A minibinder and its variants against bacterial alkaline phosphatase

The target sequence, from a bacterial alkaline phosphatase: MDVFNAGLGKDSILINASNISALEQTGAGNRARVDGGGGIDTLVLEGADLTLDLTKISDRRIQDIEVIDITGSGDNTLKLNLDDLLHTSTSTNILKVLGDSGDKVNAAGFSDSTIDKTVNGITYNIYTHSDANTHAGVELWVQQEIVML

The starting minibinder, 93 residues long: QITRSAIASNGDSIDMVARPRREGNRRPIRVNAVLTSKKGTRNQEFIDDNYDNAVLELIRTLLKRAVRKFIKSEEARRLFNKVIDSFIDALLQ

Predicted starting complex, target first:
Amino acid sequence: MDVFNAGLGKDSILINASNISALEQTGAGNRARVDGGGGIDTLVLEGADLTLDLTKISDRRIQDIEVIDITGSGDNTLKLNLDDLLHTSTSTNILKVLGDSGDKVNAAGFSDSTIDKTVNGITYNIYTHSDANTHAGVELWVQQEIVML
Amino acid sequence: QITRSAIASNGDSIDMVARPRREGNRRPIRVNAVLTSKKGTRNQEFIDDNYDNAVLELIRTLLKRAVRKFIKSEEARRLFNKVIDSFIDALLQ
């Protein structure tokens, strides 16, 4: 029953452990979803030691999100694959992940591009995917403090 | 363009390029640096909305951090830090 819809412009959508559980649910009547809407929108984990596993969440439940912030409290983890990225960041095919020391990203099939980009003071390690050759410009930008699993 | 390059005695190298600041116009800065070692190359790209001295000083710090992370020879690190200083000082006009 958790439906989040950001308006136009730059918005942050905060989700906690119970919201993550709702997004993972399947079956009739489950309508949990996050939609960033227009503009640049950030999905923010709120809590400690959370795992946001996009491979467990139906593809259309999280969409129009350009940034996922797993900083939260404690050590948080984001897990995704190529399809998850493409359905999450449909407008740009670029997903940025913010976090701090102890946070982790598990991104199956993504490889270190050997390019680091610092944009407005934030340094990202840039990952690409070999199977993305049919989707121009697919990039996963991971803040350098995050450990890539 | 402003460029600086160095090759250390062990073959490691650094190459840096940026455009100089335009007078009276605060446009985005873009700095590119390539570090090369036996493990391969590592590209560093810096983009900021403002071409100002505080940003250039941050880039100086971040370039030296990248050198320490990816270049293991202390002789090469000292050489590259000096070349980074020359590069940033040229942009600080």
């Amino acid at each position: 029953m958790d439906v989040f819809n950001a308006g136009l412009g730059k918005d942050s959508i905060l989700i906690n452990a119970s919201n993550i559980s709702a997004l993972e649910q399947t079956g009739a009547g489950n309508r949990a979803r996050v939609d960033g809407g227009g503009g640049i929108d950030t999905l923010v984990l709120e809590g400690a030691d959370l795992t946001l596993d996009l491979t467990k969440i139906s593809d259309r439940r999280i969409q129009d999100i350009e940034v996922i912030d797993i900083t939260g409290s404690g050590d948080n983890t984001l897990k995704l694959n190529l399809d998850d990225l493409l359905h999450t960041s449909t407008s740009t095919n670029i997903l940025k992940v913010l976090g701090d020391s102890g946070d982790k990203v598990n991104a199956a099939g993504f490889s270190d591009s050997t390019i680091d980009k610092t944009v407005n003071g934030i340094t990202y390690n840039i990952y690409t995917h070999s199977d993305a050759n049919t989707h121009a410009g697919v990039e996963l930008w991971v803040q350098q403090e995050i450990v890539m699993l | 363009q402003i460029t600086r390059s160095a090759i250390a005695s062990n073959g490691d190298s650094i190459d840096m390029v940026a455009r100089p600041r335009r007078e009276g116009n605060r446009r985005p800065i873009r700095v590119n640096a390539v570090l090369t070692s036996k493990k391969g190359t590592r590209n560093q790209e810096f983009i900021d909305d403002n071409y100002d001295n505080a940003v250039l000083e941050l880039i100086r710090t971040l370039l030296k951090r990248a050198v320490r992370k990816f270049i293991k020879s202390e002789e090469a690190r000292r050489l590259f830090n000096k070349v980074i200083d020359s590069f940033i000082d040229a942009l600080l006009q």

The site centres on a target strand running from I115 to V119, with D112 and T114 in the loop before it and N120 in the loop after. The binder lays its fourth strand, R42 to D48, alongside and pairs with it through backbone hydrogen bonds, while its first helix lies nearby. Every residue numbered above 100 here is the target's, and the rest are the binder's. All structures and binding outcomes are computer predictions, and none has been measured. Each step makes one change to the current lead, the best design so far.

We begin with D49Q, in the loop just past the binder's strand, where D49 hydrogen bonds to target N120 through both backbone and side chain. The change is predicted to hurt binding badly, and the model finds no reliable placement for the binder. Glutamine is longer and uncharged, and either difference could spoil the fit to N120.

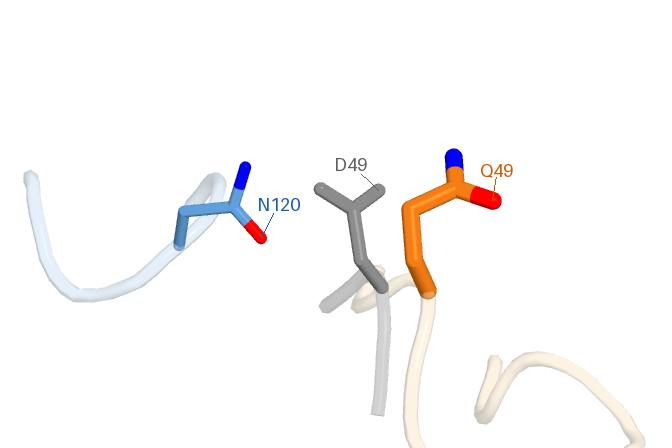
D49Q overlaid on the lead's pose near N120, with the old side chain gray, the new one orange and target residues blue. In every panel, a dashed line is a polar contact in that particular model; the discussion ignores those that don't recur across predictions.

F70K alters a residue of the first helix that only grazes target D116. Predicted affinity is greatly reduced, and the docking becomes uncertain. So slight a contact hardly explains that; perhaps the phenylalanine contributes nonpolar packing within the binder that a charged lysine cannot supply.

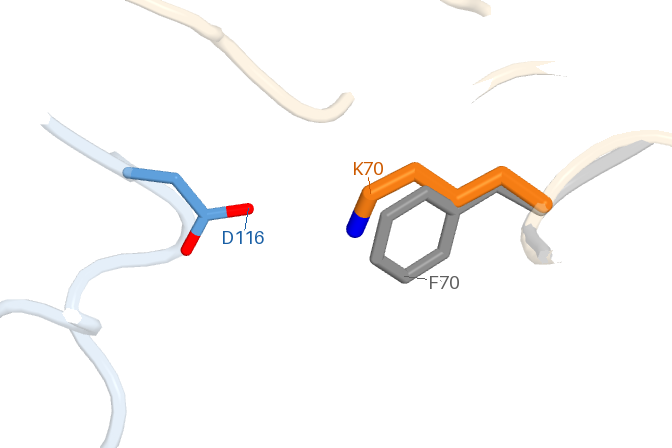
F70K overlaid on the lead's pose, beside target D116.

E45N sits in the middle of the paired strand. E45 makes backbone hydrogen bonds to D116 and T118, and its side chain lies against K117 in a salt bridge. Modelled binding moves downward, with no dependable pose. Asparagine could in principle keep the backbone bonds, so the likely cost is the glutamate's reach and negative charge.

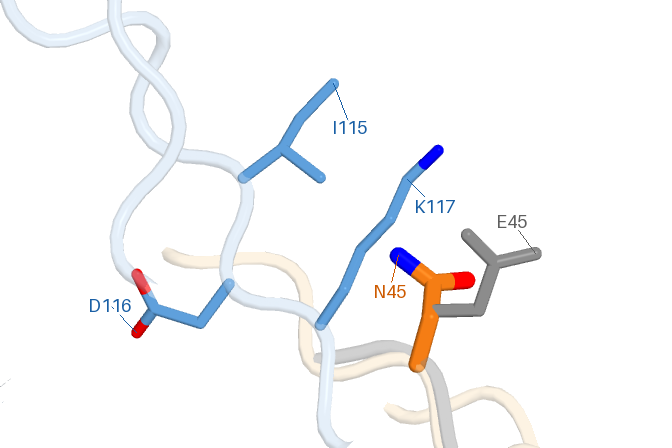
E45N with target I115, D116 and K117.

Next door, F46Q replaces a ring that rests on target T118. The binder is expected to show a large loss in affinity, and no convincing complex emerges. The phenylalanine probably covers the threonine's methyl group, a job for which a flexible, polar glutamine is poorly suited.

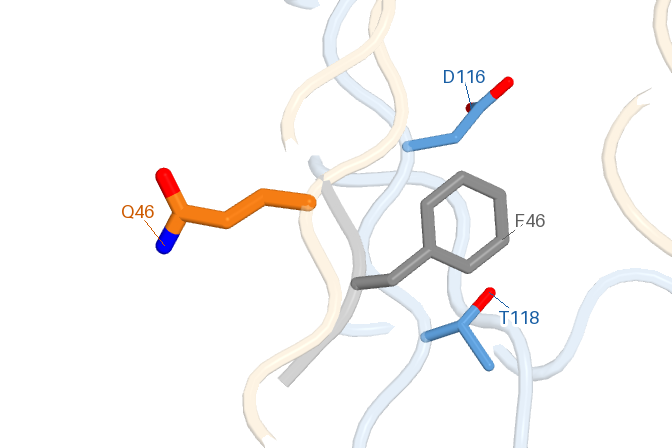
F46Q overlaid on the lead's pose, with target D116 and T118.

F70S returns to the helix residue at the fringe of D116. In the prediction it hurts binding severely, again leaving the pose unresolved. Serine and lysine differ in size and charge but are both polar, which suggests that this position needs hydrophobic character.

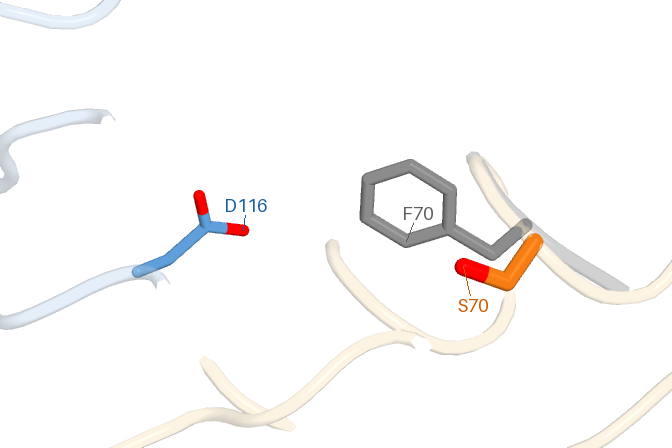
F70S overlaid on the lead's pose, beside target D116.

D49S puts a shorter side chain in place of the aspartate that bonds to N120. Computed affinity falls steeply, and the binder has no settled position. With a longer and a shorter neutral residue both faring poorly, I suspect the carboxylate itself matters, for meeting N120 or for shaping the binder's loop.

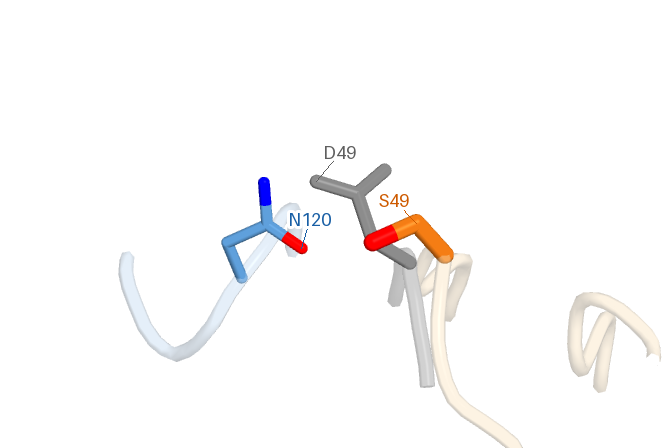
D49S overlaid on the lead's pose, beside target N120.

At the strand's other end, R42P replaces an arginine that forms salt bridges with D112 and D116 and leans on T114. Per the model, binding moves far downward, with no trustworthy pose. Proline removes the positive charge facing two aspartates, and its ring may also distort the start of the strand.

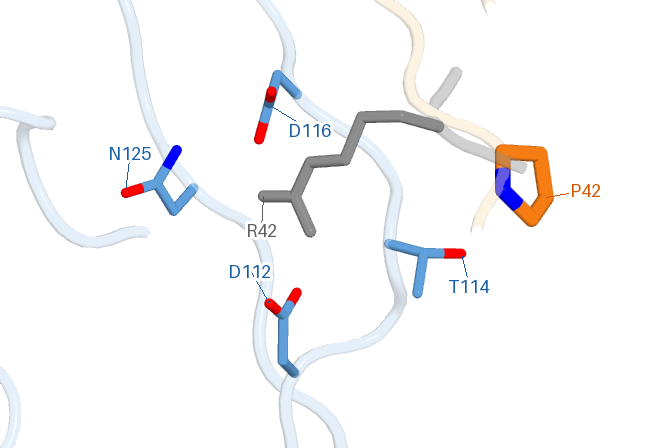
R42P overlaid on the lead's pose, with target D112, T114, D116 and N125.

L62F enlarges a first-helix leucine that just brushes T118 and T123. The binder is predicted to lose affinity and cannot be placed with confidence. A rigid aromatic ring may be too bulky or too nonpolar beside these threonines. The starting design remains the current lead.

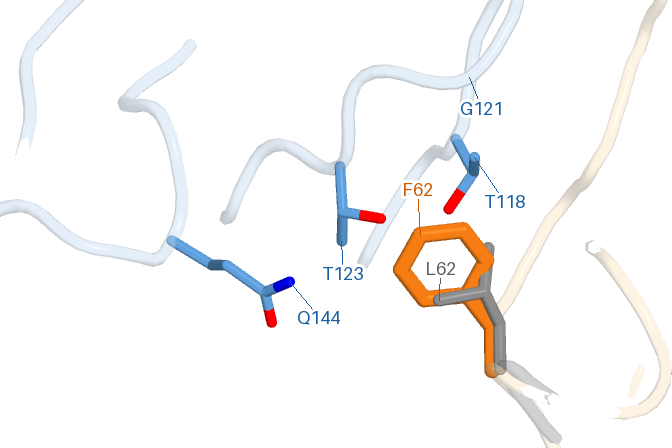
L62F overlaid on the lead's pose, with target T118, G121, T123 and Q144.

N43R changes a strand residue whose backbone bonds to T114 and D116 and which lies against I115. This helps predicted binding, and the variant becomes the current lead. Arginine keeps the same contacts, while binder I47 stops touching V119, so the contacts do not explain the gain. A positive charge may simply suit a stretch of target carrying D112 and D116.

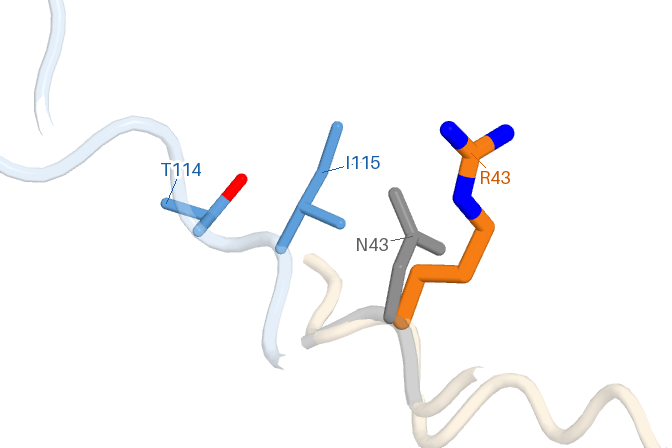
N43R with target T114 and I115.

K82G is in the second helix, where the lysine has no persistent contact with the target. Predicted affinity is essentially unchanged. Glycine makes no lasting contact either, as one would expect away from the interface, and the change is not kept.

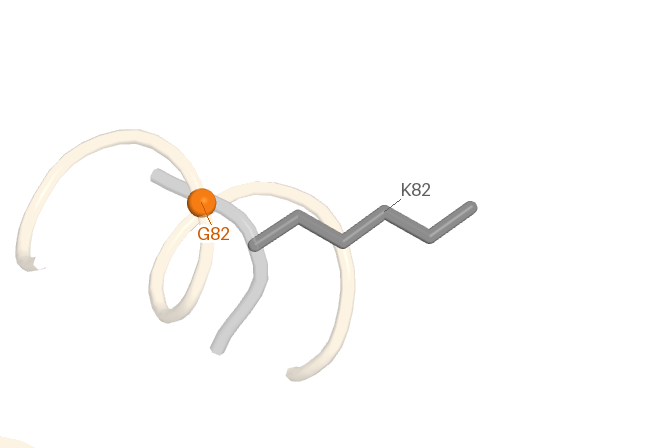
K82G, with no target residue close enough to draw.

E45R reverses the charge in mid-strand. In the current lead, E45 retains its backbone bonds to D116 and T118, though the K117 salt bridge is not evident. Modelled binding drops sharply, and the pose is no longer well defined. Repulsion from K117 is a plausible cause, and together with E45N this argues for an acidic residue here.

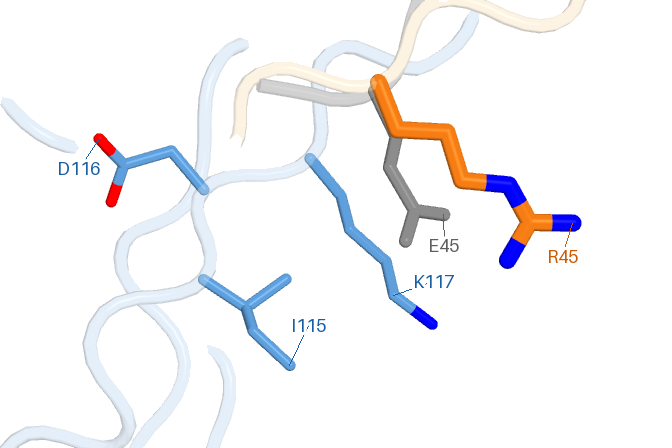
E45R overlaid on the lead's pose, with target I115, D116 and K117.

R43D reverses the charge of the arginine that pairs with T114 and D116 and touches I115. The expected result is a large loss of affinity, with no reliable docking. Position 43 now ranks positive over neutral over negative, which fits an electrostatic influence of the nearby target aspartates. Aspartate is also a poor strand former.

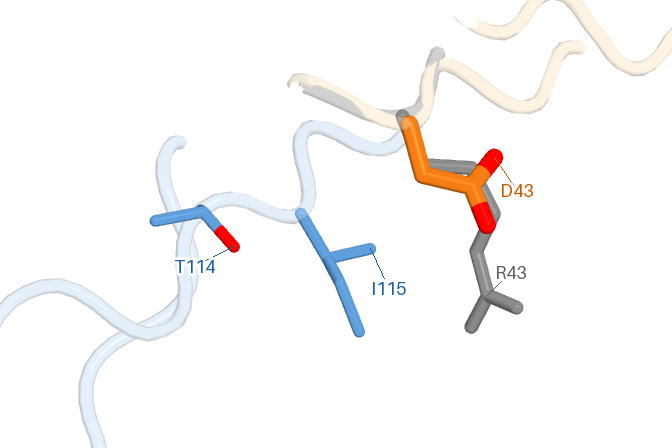
R43D overlaid on the lead's pose, with target T114 and I115.

R42Y puts an aromatic ring where arginine bridges D112 and D116 and meets T114. It hurts computed binding greatly, and the complex is left uncertain. Tyrosine, unlike proline, is comfortable in a strand, so the missing salt bridges are the simplest explanation for both variants.

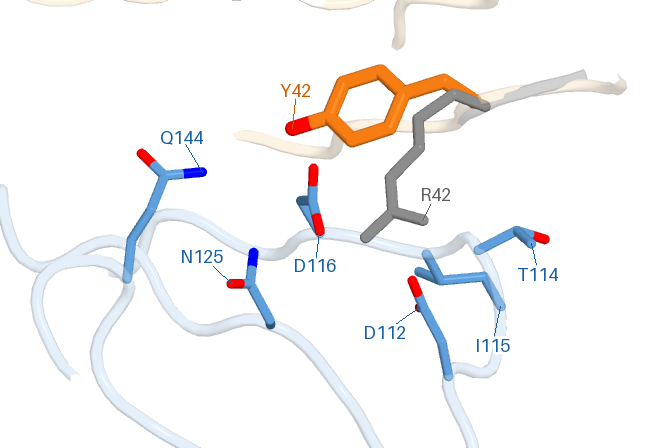
R42Y overlaid on the lead's pose, with target D112, T114, I115, D116, N125 and Q144.

R65N shortens a first-helix residue that has no consistent target contact in the current lead. Predicted affinity stays about the same. Asparagine picks up no contact of its own, so the position seems tolerant in this setting, and R65 stays.

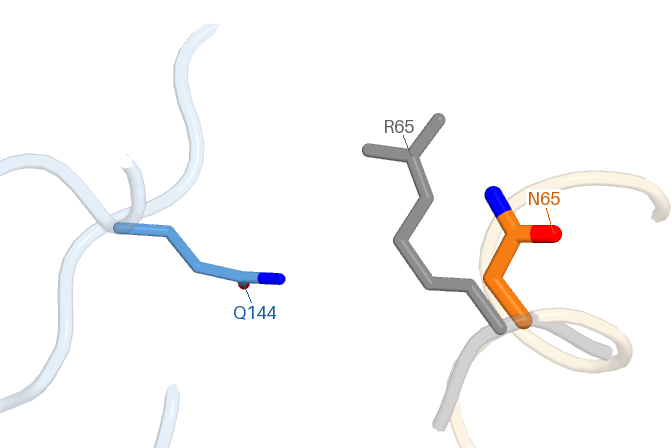
R65N with target Q144.

L62Q makes a polar residue of the leucine that skims T118 and T123. Per the model, binding moves upward, and N43R/L62Q becomes the current lead. The glutamine settles against T123 and hydrogen bonds to Q144, although binder D48 loses its contact with N120 and D49 loses a hydrogen bond there. An amide probably suits this polar patch because it offers bonding that neither leucine nor phenylalanine can.

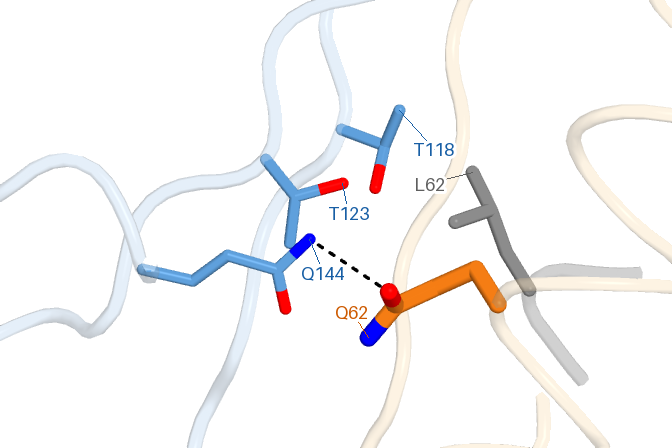
L62Q with target T118, T123 and Q144.

One helical turn away, L58F enlarges a leucine that sits against target G121. The binder is predicted to lose affinity, so L58 stays. The ring still meets G121, and the E45 salt bridge and both lost N120 contacts return, but Q62 comes away from T123. The extra bulk may shift the helix; evidently, regaining contacts does not guarantee a better prediction.

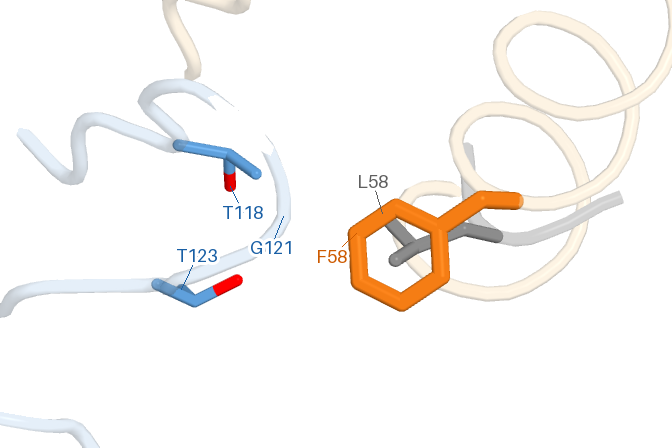
L58F with target T118, G121 and T123.

F70V puts a small, branched side chain in place of the ring that grazes D116. This helps predicted binding, and the change is kept. Valine has no regular target contact, while D49 regains its hydrogen bond to N120 and E45 loses its packing against K117. The benefit is probably indirect: unlike lysine or serine, valine keeps the position hydrophobic, and its smaller size may let helix and strand settle better. It is also tried in a different background from those two, which limits the comparison.

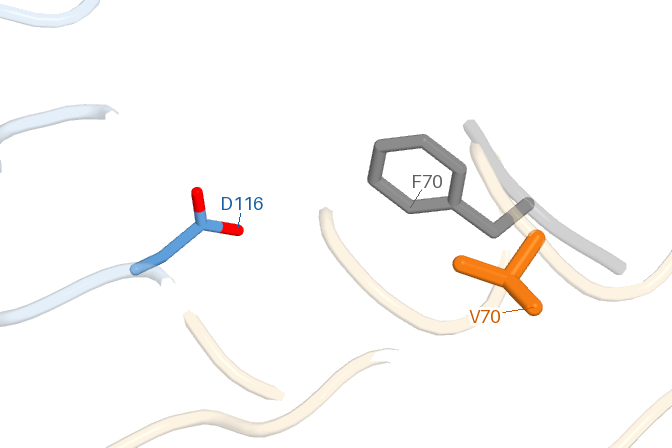
F70V with target D116.

The best design of the series is N43R/L62Q/F70V, with a confidently modelled interface and far better predicted binding than the start: QITRSAIASNGDSIDMVARPRREGNRRPIRVNAVLTSKKGTRRQEFIDDNYDNAVLELIRTQLKRAVRKVIKSEEARRLFNKVIDSFIDALLQ

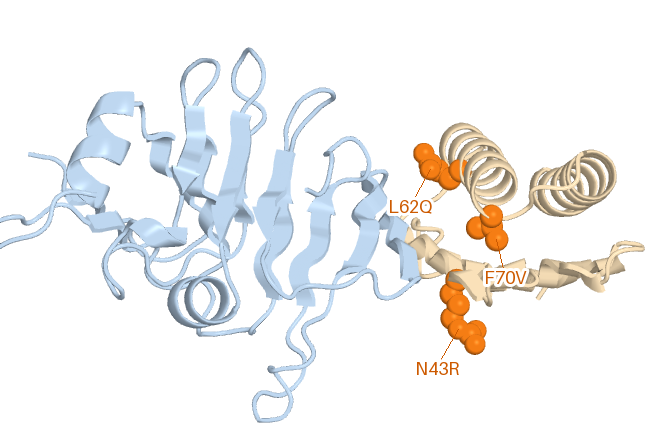
The whole final complex, with the target pale blue, the binder pale orange and the side chains changed by N43R/L62Q/F70V as orange spheres.

Against this target, the predictions favor a binder strand whose backbone at 43, 45 and 47 pairs with target T114 through N120, and whose charges complement the target's along the way. That means arginine at 42 for D112 and D116, preferably another at 43, and glutamate at 45 for K117, a salt bridge present in the final model. They also favor phenylalanine at 46 over T118 and aspartate at 49 beside N120. Q44 adds a hydrogen bond to D116, though no alternative is tested there.

On the helix, the predictions prefer leucine at 58 against G121, glutamine at 62 to reach Q144, and a compact hydrophobic residue at 70. Positions 65 and 82 each tolerate the one substitution tried, although R65 does touch Q144 in the final model. The things to avoid are removing or reversing the charges along the strand and at 49, polar replacements at 46 or 70, and bulky aromatic rings at 58 or 62.